# Reading an Antibody Interface on bS6, One Mutation at a Time

## The starting design and how it sits

The target is the small ribosomal subunit protein bS6, a component of the bacterial ribosome. The binder is an antibody Fv, made of a heavy chain (prefix H:) and a light chain (prefix L:). Residues without a prefix belong to the target, and numbering runs sequentially along each chain shown.

Target sequence: MRTYETVLIWNSSLSEAELKAETGKVQQIVTDGDAELLGLDDWGRRQLAYPISKENEGVYHIVHWKGKTSVKDAIDKMLRINENCLRHLTLRQDRNTRMGSSNKPQAAQAGE

Starting design, heavy then light chain: VH: QVQLQESGPGLVAPSQSLSITCTVSGFEDDNYEDNWVRQPPGKGLEWLGMIADDGNTYYNSALKSRLSISKDNSKSQVFLKMNSLHTDDTARYYCARGTVTIFIYWGQGTTLTVSS VL: DIVLTQSPASLSASVGETVTITCRASGNIDFFLAWYQQKQGKSPQLLVYSAKFLMDGVPSRFSGSGSGTQYSLKINSLQPEDFGSYYCQHYYNPPFTFGGGTKLEIK

Structure prediction before any mutation:
Amino acid sequence: MRTYETVLIWNSSLSEAELKAETGKVQQIVTDGDAELLGLDDWGRRQLAYPISKENEGVYHIVHWKGKTSVKDAIDKMLRINENCLRHLTLRQDRNTRMGSSNKPQAAQAGE
Amino acid sequence: QVQLQESGPGLVAPSQSLSITCTVSGFEDDNYEDNWVRQPPGKGLEWLGMIADDGNTYYNSALKSRLSISKDNSKSQVFLKMNSLHTDDTARYYCARGTVTIFIYWGQGTTLTVSS
Amino acid sequence: DIVLTQSPASLSASVGETVTITCRASGNIDFFLAWYQQKQGKSPQLLVYSAKFLMDGVPSRFSGSGSGTQYSLKINSLQPEDFGSYYCQHYYNPPFTFGGGTKLEIK
Repeated sequence: MRTYETVLIWNSSLSEAELKAETGKVQQIVTDGDAELLGLDDWGRRQLAYPISKENEGVYHIVHWKGKTSVKDAIDKMLRINENCLRHLTLRQDRNTRMGSSNKPQAAQAGE
Repeated sequence: QVQLQESGPGLVAPSQSLSITCTVSGFEDDNYEDNWVRQPPGKGLEWLGMIADDGNTYYNSALKSRLSISKDNSKSQVFLKMNSLHTDDTARYYCARGTVTIFIYWGQGTTLTVSS
Repeated sequence: DIVLTQSPASLSASVGETVTITCRASGNIDFFLAWYQQKQGKSPQLLVYSAKFLMDGVPSRFSGSGSGTQYSLKINSLQPEDFGSYYCQHYYNPPFTFGGGTKLEIK
């Protein structure tokens, strides 16, 4: 079991309900894969460092979870074909990094 | 496992041009950016430029008139070209591959010496 | 272009001490900041991304913090393997400039 962070950049045209549904797909894969969902950071709508698919903005969500590499592979497979996902990256993380406080607003509660 | 390996000429005379190749192997993810970074002996890191997945390029402002970055996806290669070399261009040149602009994979670098 | 001013340029400390390296940006970079460690003769290695998240395998004695234009890397209980150079880099917009570096020497 390893701790992961999945960085998600969603198309900025999505509504809040659509954004929640898209990130919910990632959270569902975590819960279906006998893995632990640790939390969600919602960084909101932000300028991209450079245009992606002609978009100048994206919506940043960071899902924190703990599980096996098979869950990482399933998340990456789903995101690879998701037209609303501008970029994604799943990185392994030491568990202690989640104990530190965030200087950004804490986002999103599990379940909604 | 992902590996990046730079190859270049090693020694070049001033006013000549440089071409360095970065060969990437073992990478299976989509959506990546390829970056070039250099480090003069005993000095810090200097970002040179990037080629994004879509082929668009971005350059260090001070060097952009002399730089060109390109890629050949069929060979998994990224190229750095630099014109009008000076002795100040003596450095170790790295390629680095990232996603979401985070430089995750680095090559070991190749040394360029610009000397008469 | 956003300029990163890193301090101190060099630092000498004993094993077990706590050290802090700072990185100040000339404009808001909104948490788009990374920290790299470079040991002598080696390529840089990513330690921290998004100002505060540790890469896999990075000991928990490392922590990143900051916001806006002010960022820090803190190393608690310094170990012999922590010596080397540390660089901050922003990725807010091109050019993705580096700080000038901090050379950390262990007594």

All structures and binding outcomes here are computed estimates drawn from predicted interfaces; none has been measured in the laboratory.

The modelled antibody lies across a strand-rich face of bS6. The heavy chain gathers around Y50, a loop tyrosine touched by H:E33, H:M50, H:A52, H:Y58 and H:T101. H:V100 and H:I104, in CDR-H3, reach L89. In CDR-H1, H:D29 and H:D30 form salt bridges with R80, and H:D29 also lies close to the acidic D76.

The light chain covers the neighbouring strands. L:D30 pairs with R46, L:S50 rests on W43, L:F53 on E5, and L:D56 pairs with R92. L:F96 sits against A49. This surface therefore mixes exposed aromatic and aliphatic groups with many positive charges and a few negative ones.

In each trial, one or two mutations are made on the running best, which is replaced only when a variant is predicted to do better.

## Trial 1: H:M50N

H:M50 sits in CDR-H2. With H:M50N, the overall complex is predicted to be far more loosely bound, so the starting design remains the running best. Methionine packs against Y50; with asparagine, the model finds no placement it can trust, so there are no new contacts to compare. A likely reason is that a smaller, polar side chain is a poor substitute for a greasy one against an aromatic ring.

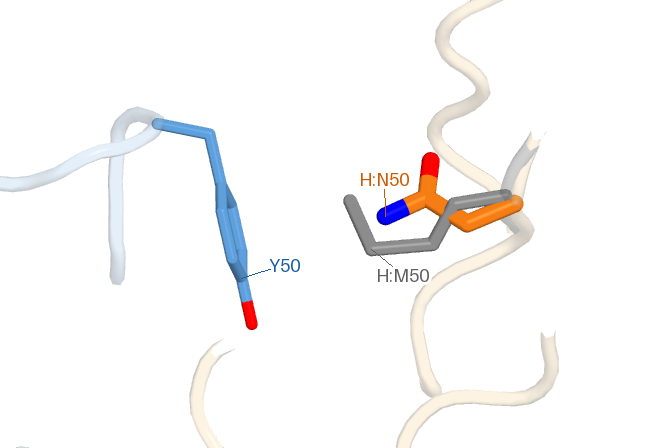
Close-up of H:M50N beside target Y50, with the variant laid onto the earlier pose; the old side chain is gray, the new one orange and the target's residues blue. These views use one predicted model apiece and draw its polar contacts as dashes; the text goes by what most predictions agree on, which may be fewer bonds.

## Trial 2: L:D30N

L:D30 is in CDR-L1. Against the target, the L:D30N form is predicted to perform far worse than the running best, which stays unchanged. The aspartate makes a salt bridge with R46. Asparagine is similar in size but uncharged, so it cannot form that bridge, and the predicted complex no longer settles reliably. Losing the charge pair is the probable cause.

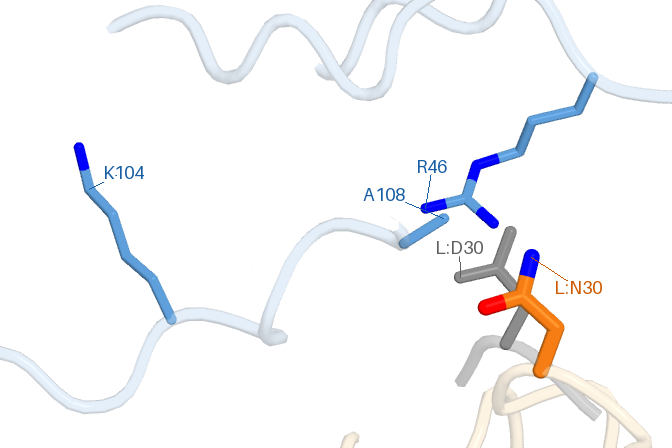
Close-up of L:D30N, with target residues R46, K104 and A108.

## Trial 3: L:F96I

L:F96 belongs to CDR-L3. Computed scoring of L:F96I against the target places it far below the running best, and the mutation is dropped. Phenylalanine packs on A49, while the isoleucine version has no dependable predicted pose. Isoleucine is also hydrophobic, so greasiness alone does not seem to be enough; the larger, flat aromatic ring may be what this spot needs.

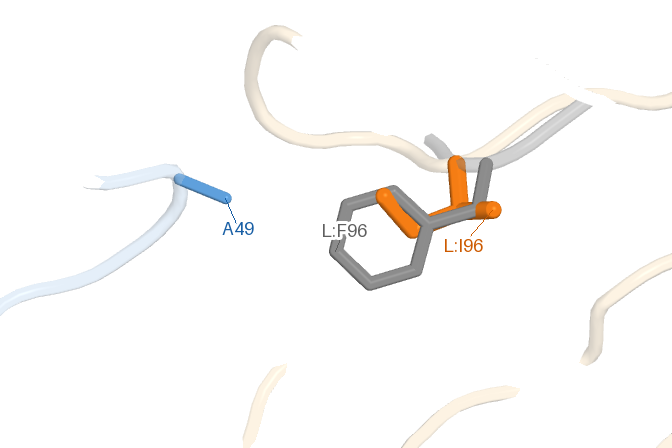
Close-up of L:F96I beside target A49.

## Trial 4: L:S50L

L:S50 lies in CDR-L2. With L:S50L, the overall complex is predicted to be more tightly bound, and the mutation is carried forward. Both side chains pack on W43, but leucine offers a larger hydrophobic surface to the tryptophan, which plausibly helps. The pose also shifts: H:D53 gains a salt bridge with R87, and L:F53 now packs on W43. The benefit may be shared among these changes.

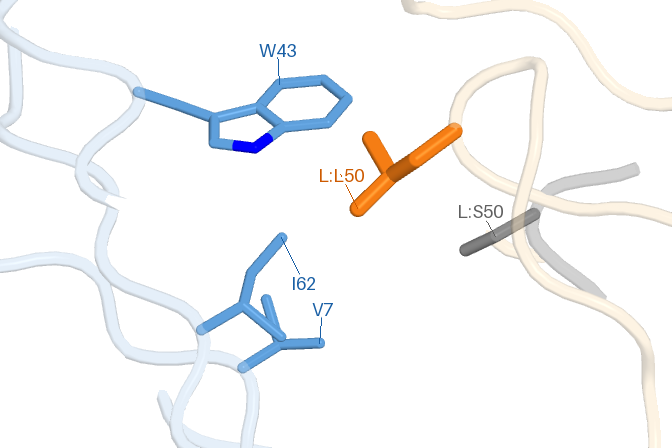
Close-up of L:S50L, with target residues V7, W43 and I62.

## Trial 5: H:E33L + L:L50M

This trial pairs a CDR-H1 mutation with one at the newly placed L:L50. Against the target, the H:E33L + L:L50M form is predicted to perform far worse than the running best, and neither mutation is kept. H:E33 hydrogen-bonds to Y50 and packs on it; L:L50 packs on W43. No trustworthy pose emerges for the pair. Leucine's side chain cannot hydrogen-bond, which may matter at H:33, but the trial does not separate the two mutations.

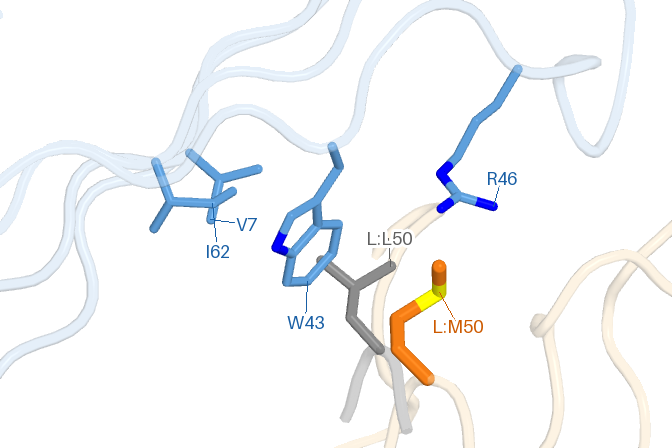
Close-up of L:L50M, with target residues V7, W43, R46 and I62.

## Trial 6: H:A52P

H:A52 is in CDR-H2, near H:M50. Computed scoring of H:A52P against the target places it level with the running best, so the alanine stays. Proline packs on Y50 just as alanine does, which fits a small nonpolar residue replacing another. The pose shifts somewhat, and a hydrogen bond from the backbone of L:L54 to Q93 disappears, with no clear predicted cost.

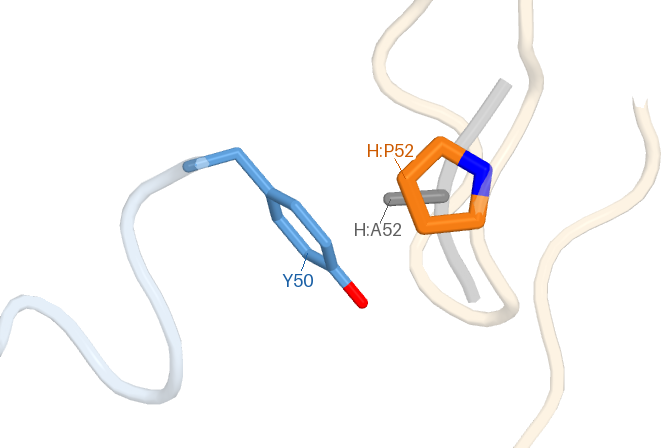
Close-up of H:A52P beside target Y50.

## Trial 7: L:Y91R

L:Y91 is in CDR-L3. With L:Y91R, the overall complex is predicted to be about as tightly bound as before, and the running best is retained. Tyrosine and arginine alike make only marginal contact with A49. Although the pose shifts, the side chain at this position seems to have little to do with the target, which would explain why so large a chemical change has so little effect.

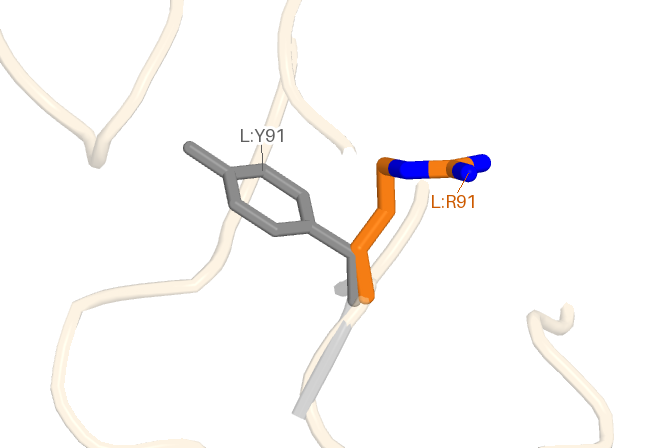
Close-up of L:Y91R, where no target residue is close enough to be drawn.

## Trial 8: H:D29Y

H:D29 sits in CDR-H1. Against the target, the H:D29Y form is predicted to perform better than the running best, and it is carried forward. The aspartate's salt bridge with R80 goes, but tyrosine packs on H88 and L89 and hydrogen-bonds to the backbone of T90. Nearby, H:D30 pairs with R80 and H:E28 with K72, while L:Y92 gains a hydrogen bond to Q47. A plausible reading is that an aromatic, polar-tipped side chain uses this mixed patch more fully, with neighbours still serving the positive charges.

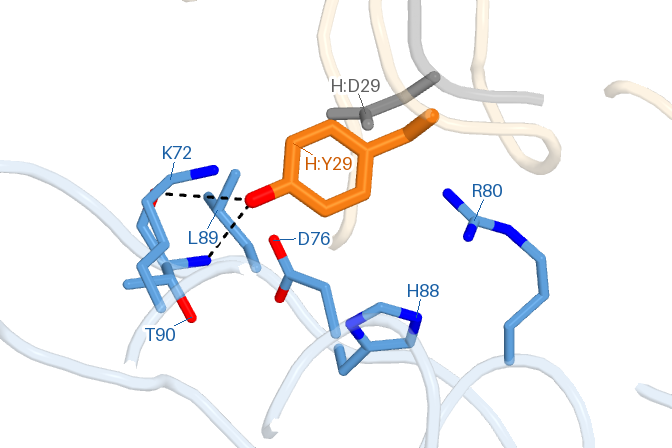
Close-up of H:D29Y, with target residues K72, D76, R80, H88, L89 and T90.

## Trial 9: L:F31I

L:F31 is in CDR-L1, next to L:D30. Computed scoring of L:F31I against the target places it level with the running best, so phenylalanine stays. Both residues pack on W43, which suggests that a bulky hydrophobic group is enough here, aromatic or not. The backbone hydrogen bond from L:D30 to R46 is lost, without an evident predicted penalty.

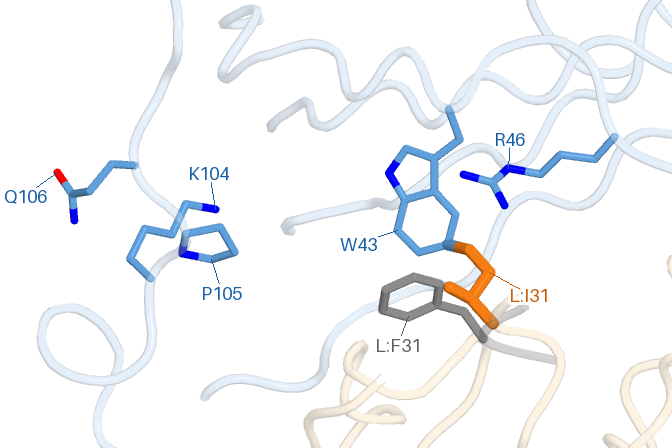
Close-up of L:F31I, with target residues W43, R46, K104, P105 and Q106.

## Trial 10: H:E33Y + L:F53H

One mutation returns to H:33; the other replaces L:F53 in CDR-L2. With H:E33Y + L:F53H, the overall complex is predicted to be far more loosely bound, and both mutations are discarded. H:E33 hydrogen-bonds to Y50 and packs on it, while L:F53 packs on W43 and H64. The variant has no reliable pose. The swap removes a negative charge at one site and a greasy ring at the other, and the trial cannot say which matters more.

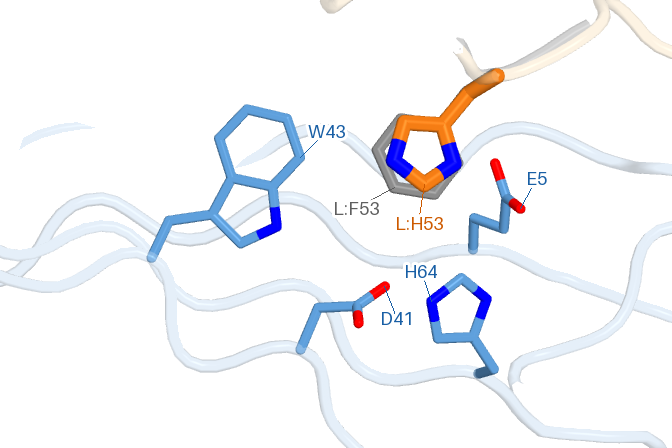
Close-up of L:F53H laid onto the earlier pose, with target residues E5, D41, W43 and H64.

## Trial 11: L:P94E

L:P94 is in CDR-L3. Against the target, the L:P94E form is predicted to perform worse than the running best, and proline is retained. Proline and glutamate each make only slight contact with A49, so the local contacts do not explain the drop. The hydrogen bond between L:Y92 and Q47 is also lost. Placing a charge beside a small nonpolar residue may be unfavourable, but that remains a tentative reading.

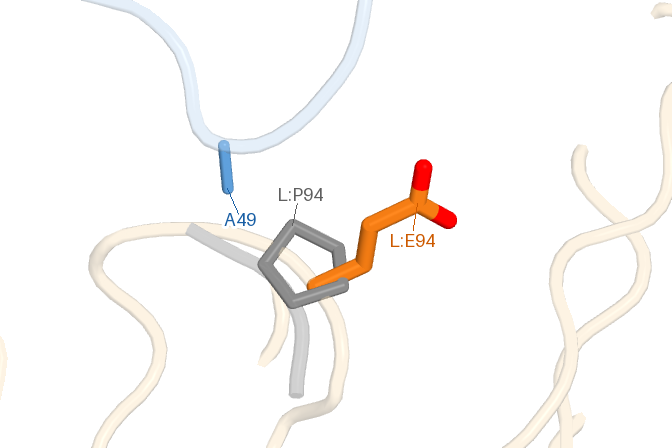
Close-up of L:P94E beside target A49.

## Trial 12: H:D53T + L:D56S

Both mutations remove an aspartate, one in CDR-H2 and one in CDR-L2. Computed scoring of H:D53T + L:D56S against the target places it far below the running best, which stands. H:D53 loses its salt bridge with R87, and threonine finds no lasting contact. L:D56 loses its salt bridge with R92, though serine still packs on and hydrogen-bonds to that arginine. The pose shifts too, costing H:E28 its pairing with K72 and H:Y29 its contacts with L89 and T90. Lost negative charge is a sensible suspect, but the blame cannot be divided.

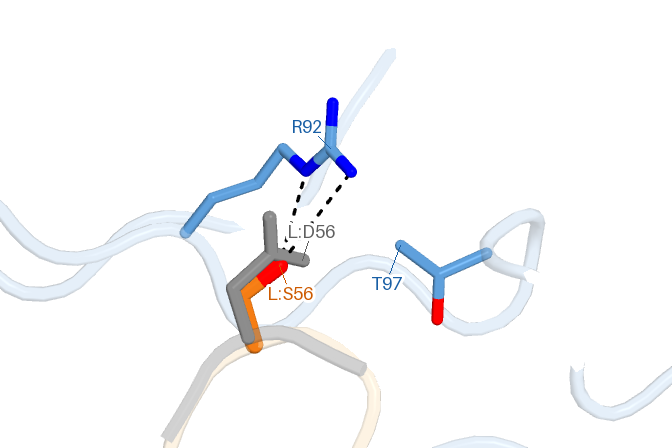
Close-up of L:D56S, with the old binder laid onto the new pose and target residues R92 and T97.

## Trial 13: H:A52Y

This trial revisits H:A52, beside Y50. With H:A52Y, the overall complex is predicted to be far more loosely bound, and alanine stays in the running best. Alanine packs on Y50, but the tyrosine variant yields no credible pose. Since proline was tolerated here, bulk is the likelier problem: a large ring may not fit where small residues do.

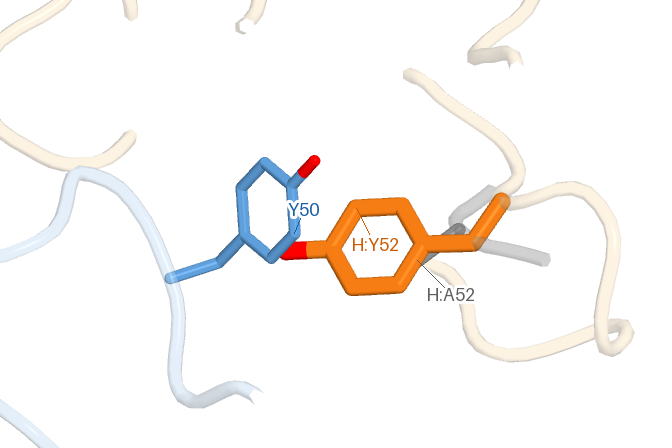
Close-up of H:A52Y beside target Y50.

## Trial 14: L:Y91F

L:Y91 is tested again, this time losing only its hydroxyl. Against the target, the L:Y91F form is predicted to perform on a par with the running best, so tyrosine remains. Contact with A49 is marginal before and after, consistent with a position that matters little. Elsewhere, L:D56 gains a backbone hydrogen bond to Q93 while L:Y92 loses its bond to Q47.

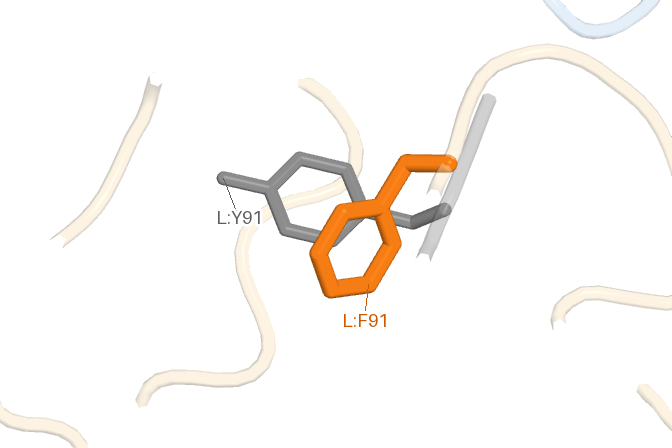
Close-up of L:Y91F, where no target residue is close enough to be drawn.

## Trial 15: H:A52P + L:P94V

H:A52P returns, now joined by a CDR-L3 mutation. Computed scoring of H:A52P + L:P94V against the target places it above the running best, and both mutations are carried forward. Proline keeps the packing on Y50, while L:V94 makes a backbone-to-backbone hydrogen bond with A49. H:E33 also gains a salt bridge with R87, and L:Y49 packs on V7. H:A52P alone was level in an earlier background, which hints at a role for L:P94V without proving it.

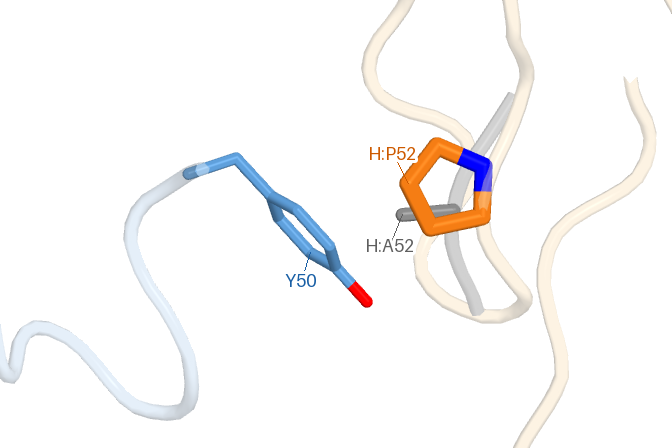
Close-up of H:A52P beside target Y50.

## Trial 16: H:D53N

H:D53 is now changed on its own. With H:D53N, the overall complex is predicted to be about as tightly bound as before, and aspartate stays. The salt bridge with R87 is lost, asparagine makes no steady contact, and the L:L54 backbone hydrogen bond to Q93 goes as well. This charge pair therefore looks dispensable, perhaps because H:E33 also pairs with R87.

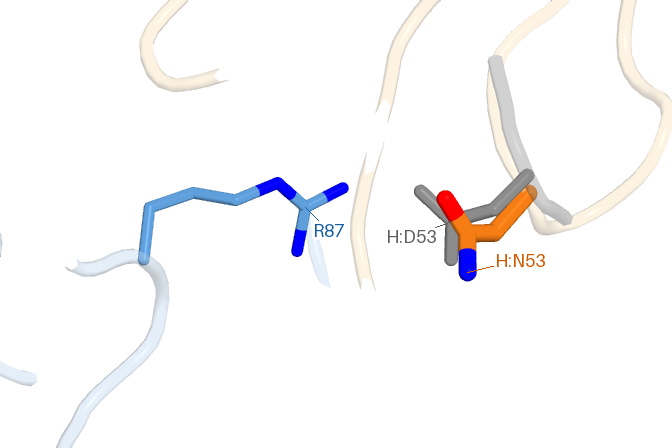
Close-up of H:D53N beside target R87.

## Trial 17: H:V100I + L:F53R

This trial joins a CDR-H3 mutation to one in CDR-L2. Against the target, the H:V100I + L:F53R form is predicted to perform better than the running best, and both mutations are adopted. H:I100 still packs on I9 and L89, adding V7 and giving up R87. L:F53 packs on W43 and I62; arginine keeps I62, forms salt bridges with E5 and D41, and hydrogen-bonds to H64. The pose shifts, and H:Y29 now also packs on D76. Opposite charges plausibly help at L:53, but the share due to H:V100I is unknown.

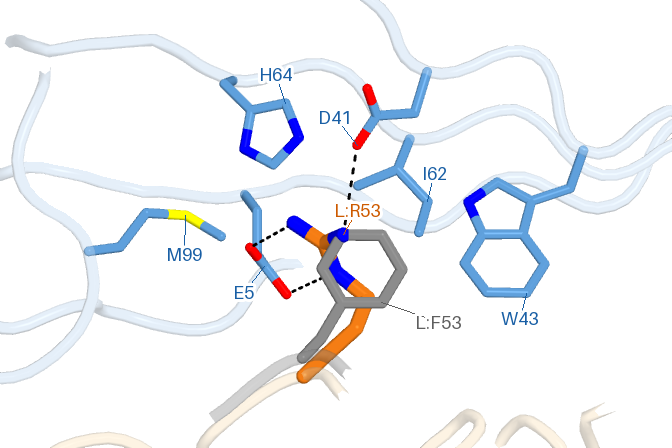
Close-up of L:F53R, with target residues E5, D41, W43, I62, H64 and M99.

## The final design

The overall best is the form from Trial 17, carrying H:D29Y, H:A52P, H:V100I, L:S50L, L:F53R and L:P94V. It is predicted to bind far better than the starting design, with a confidently modelled interface.

Final design, heavy then light chain: VH: QVQLQESGPGLVAPSQSLSITCTVSGFEYDNYEDNWVRQPPGKGLEWLGMIPDDGNTYYNSALKSRLSISKDNSKSQVFLKMNSLHTDDTARYYCARGTITIFIYWGQGTTLTVSS VL: DIVLTQSPASLSASVGETVTITCRASGNIDFFLAWYQQKQGKSPQLLVYLAKRLMDGVPSRFSGSGSGTQYSLKINSLQPEDFGSYYCQHYYNVPFTFGGGTKLEIK

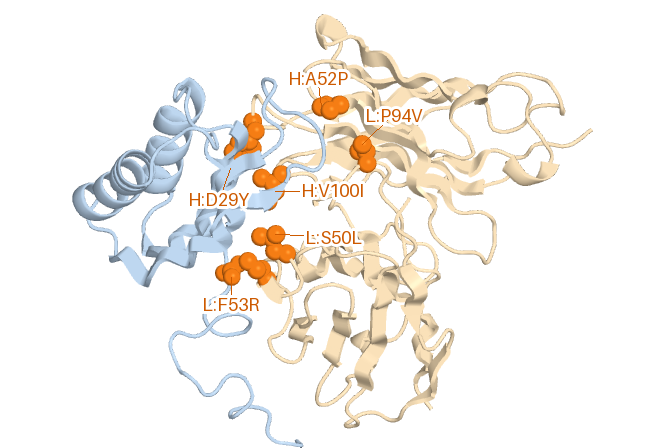
The whole final complex, with the target pale blue, the binder pale orange and the side chains that differ from the start as orange spheres.

## What this target wants from a binder

Around Y50, the predictions favor a hydrophobic residue at H:50 and a small one at H:52, where alanine and proline fit but tyrosine does not. Glutamate at H:33 is worth keeping: both variants that replaced it fell far behind, although each carried a second mutation.

Near H88, L89 and T90, tyrosine at H:29 is favored over aspartate, with acidic neighbours left to pair with K72 and R80. At H:100, isoleucine is acceptable and possibly helpful.

On the light chain, W43 favors leucine over serine at L:50, and accepts phenylalanine or isoleucine at L:31. R46 calls for a true negative charge at L:30. At L:53, arginine suits the acidic pair E5 and D41, though its benefit was seen only alongside H:V100I. Beside A49, the predictions favor phenylalanine at L:96 and disfavor glutamate at L:94; valine there is promising but untested alone.

Not every contact deserves equal protection. The H:D53 salt bridge appears expendable, which shifts suspicion for Trial 12 toward the loss of L:D56, though threonine at H:53 was never tried alone. L:91 tolerates very different side chains and offers little leverage. What to avoid, then, is removing the charge that meets R46, putting a polar residue at H:50, or forcing bulk into H:52.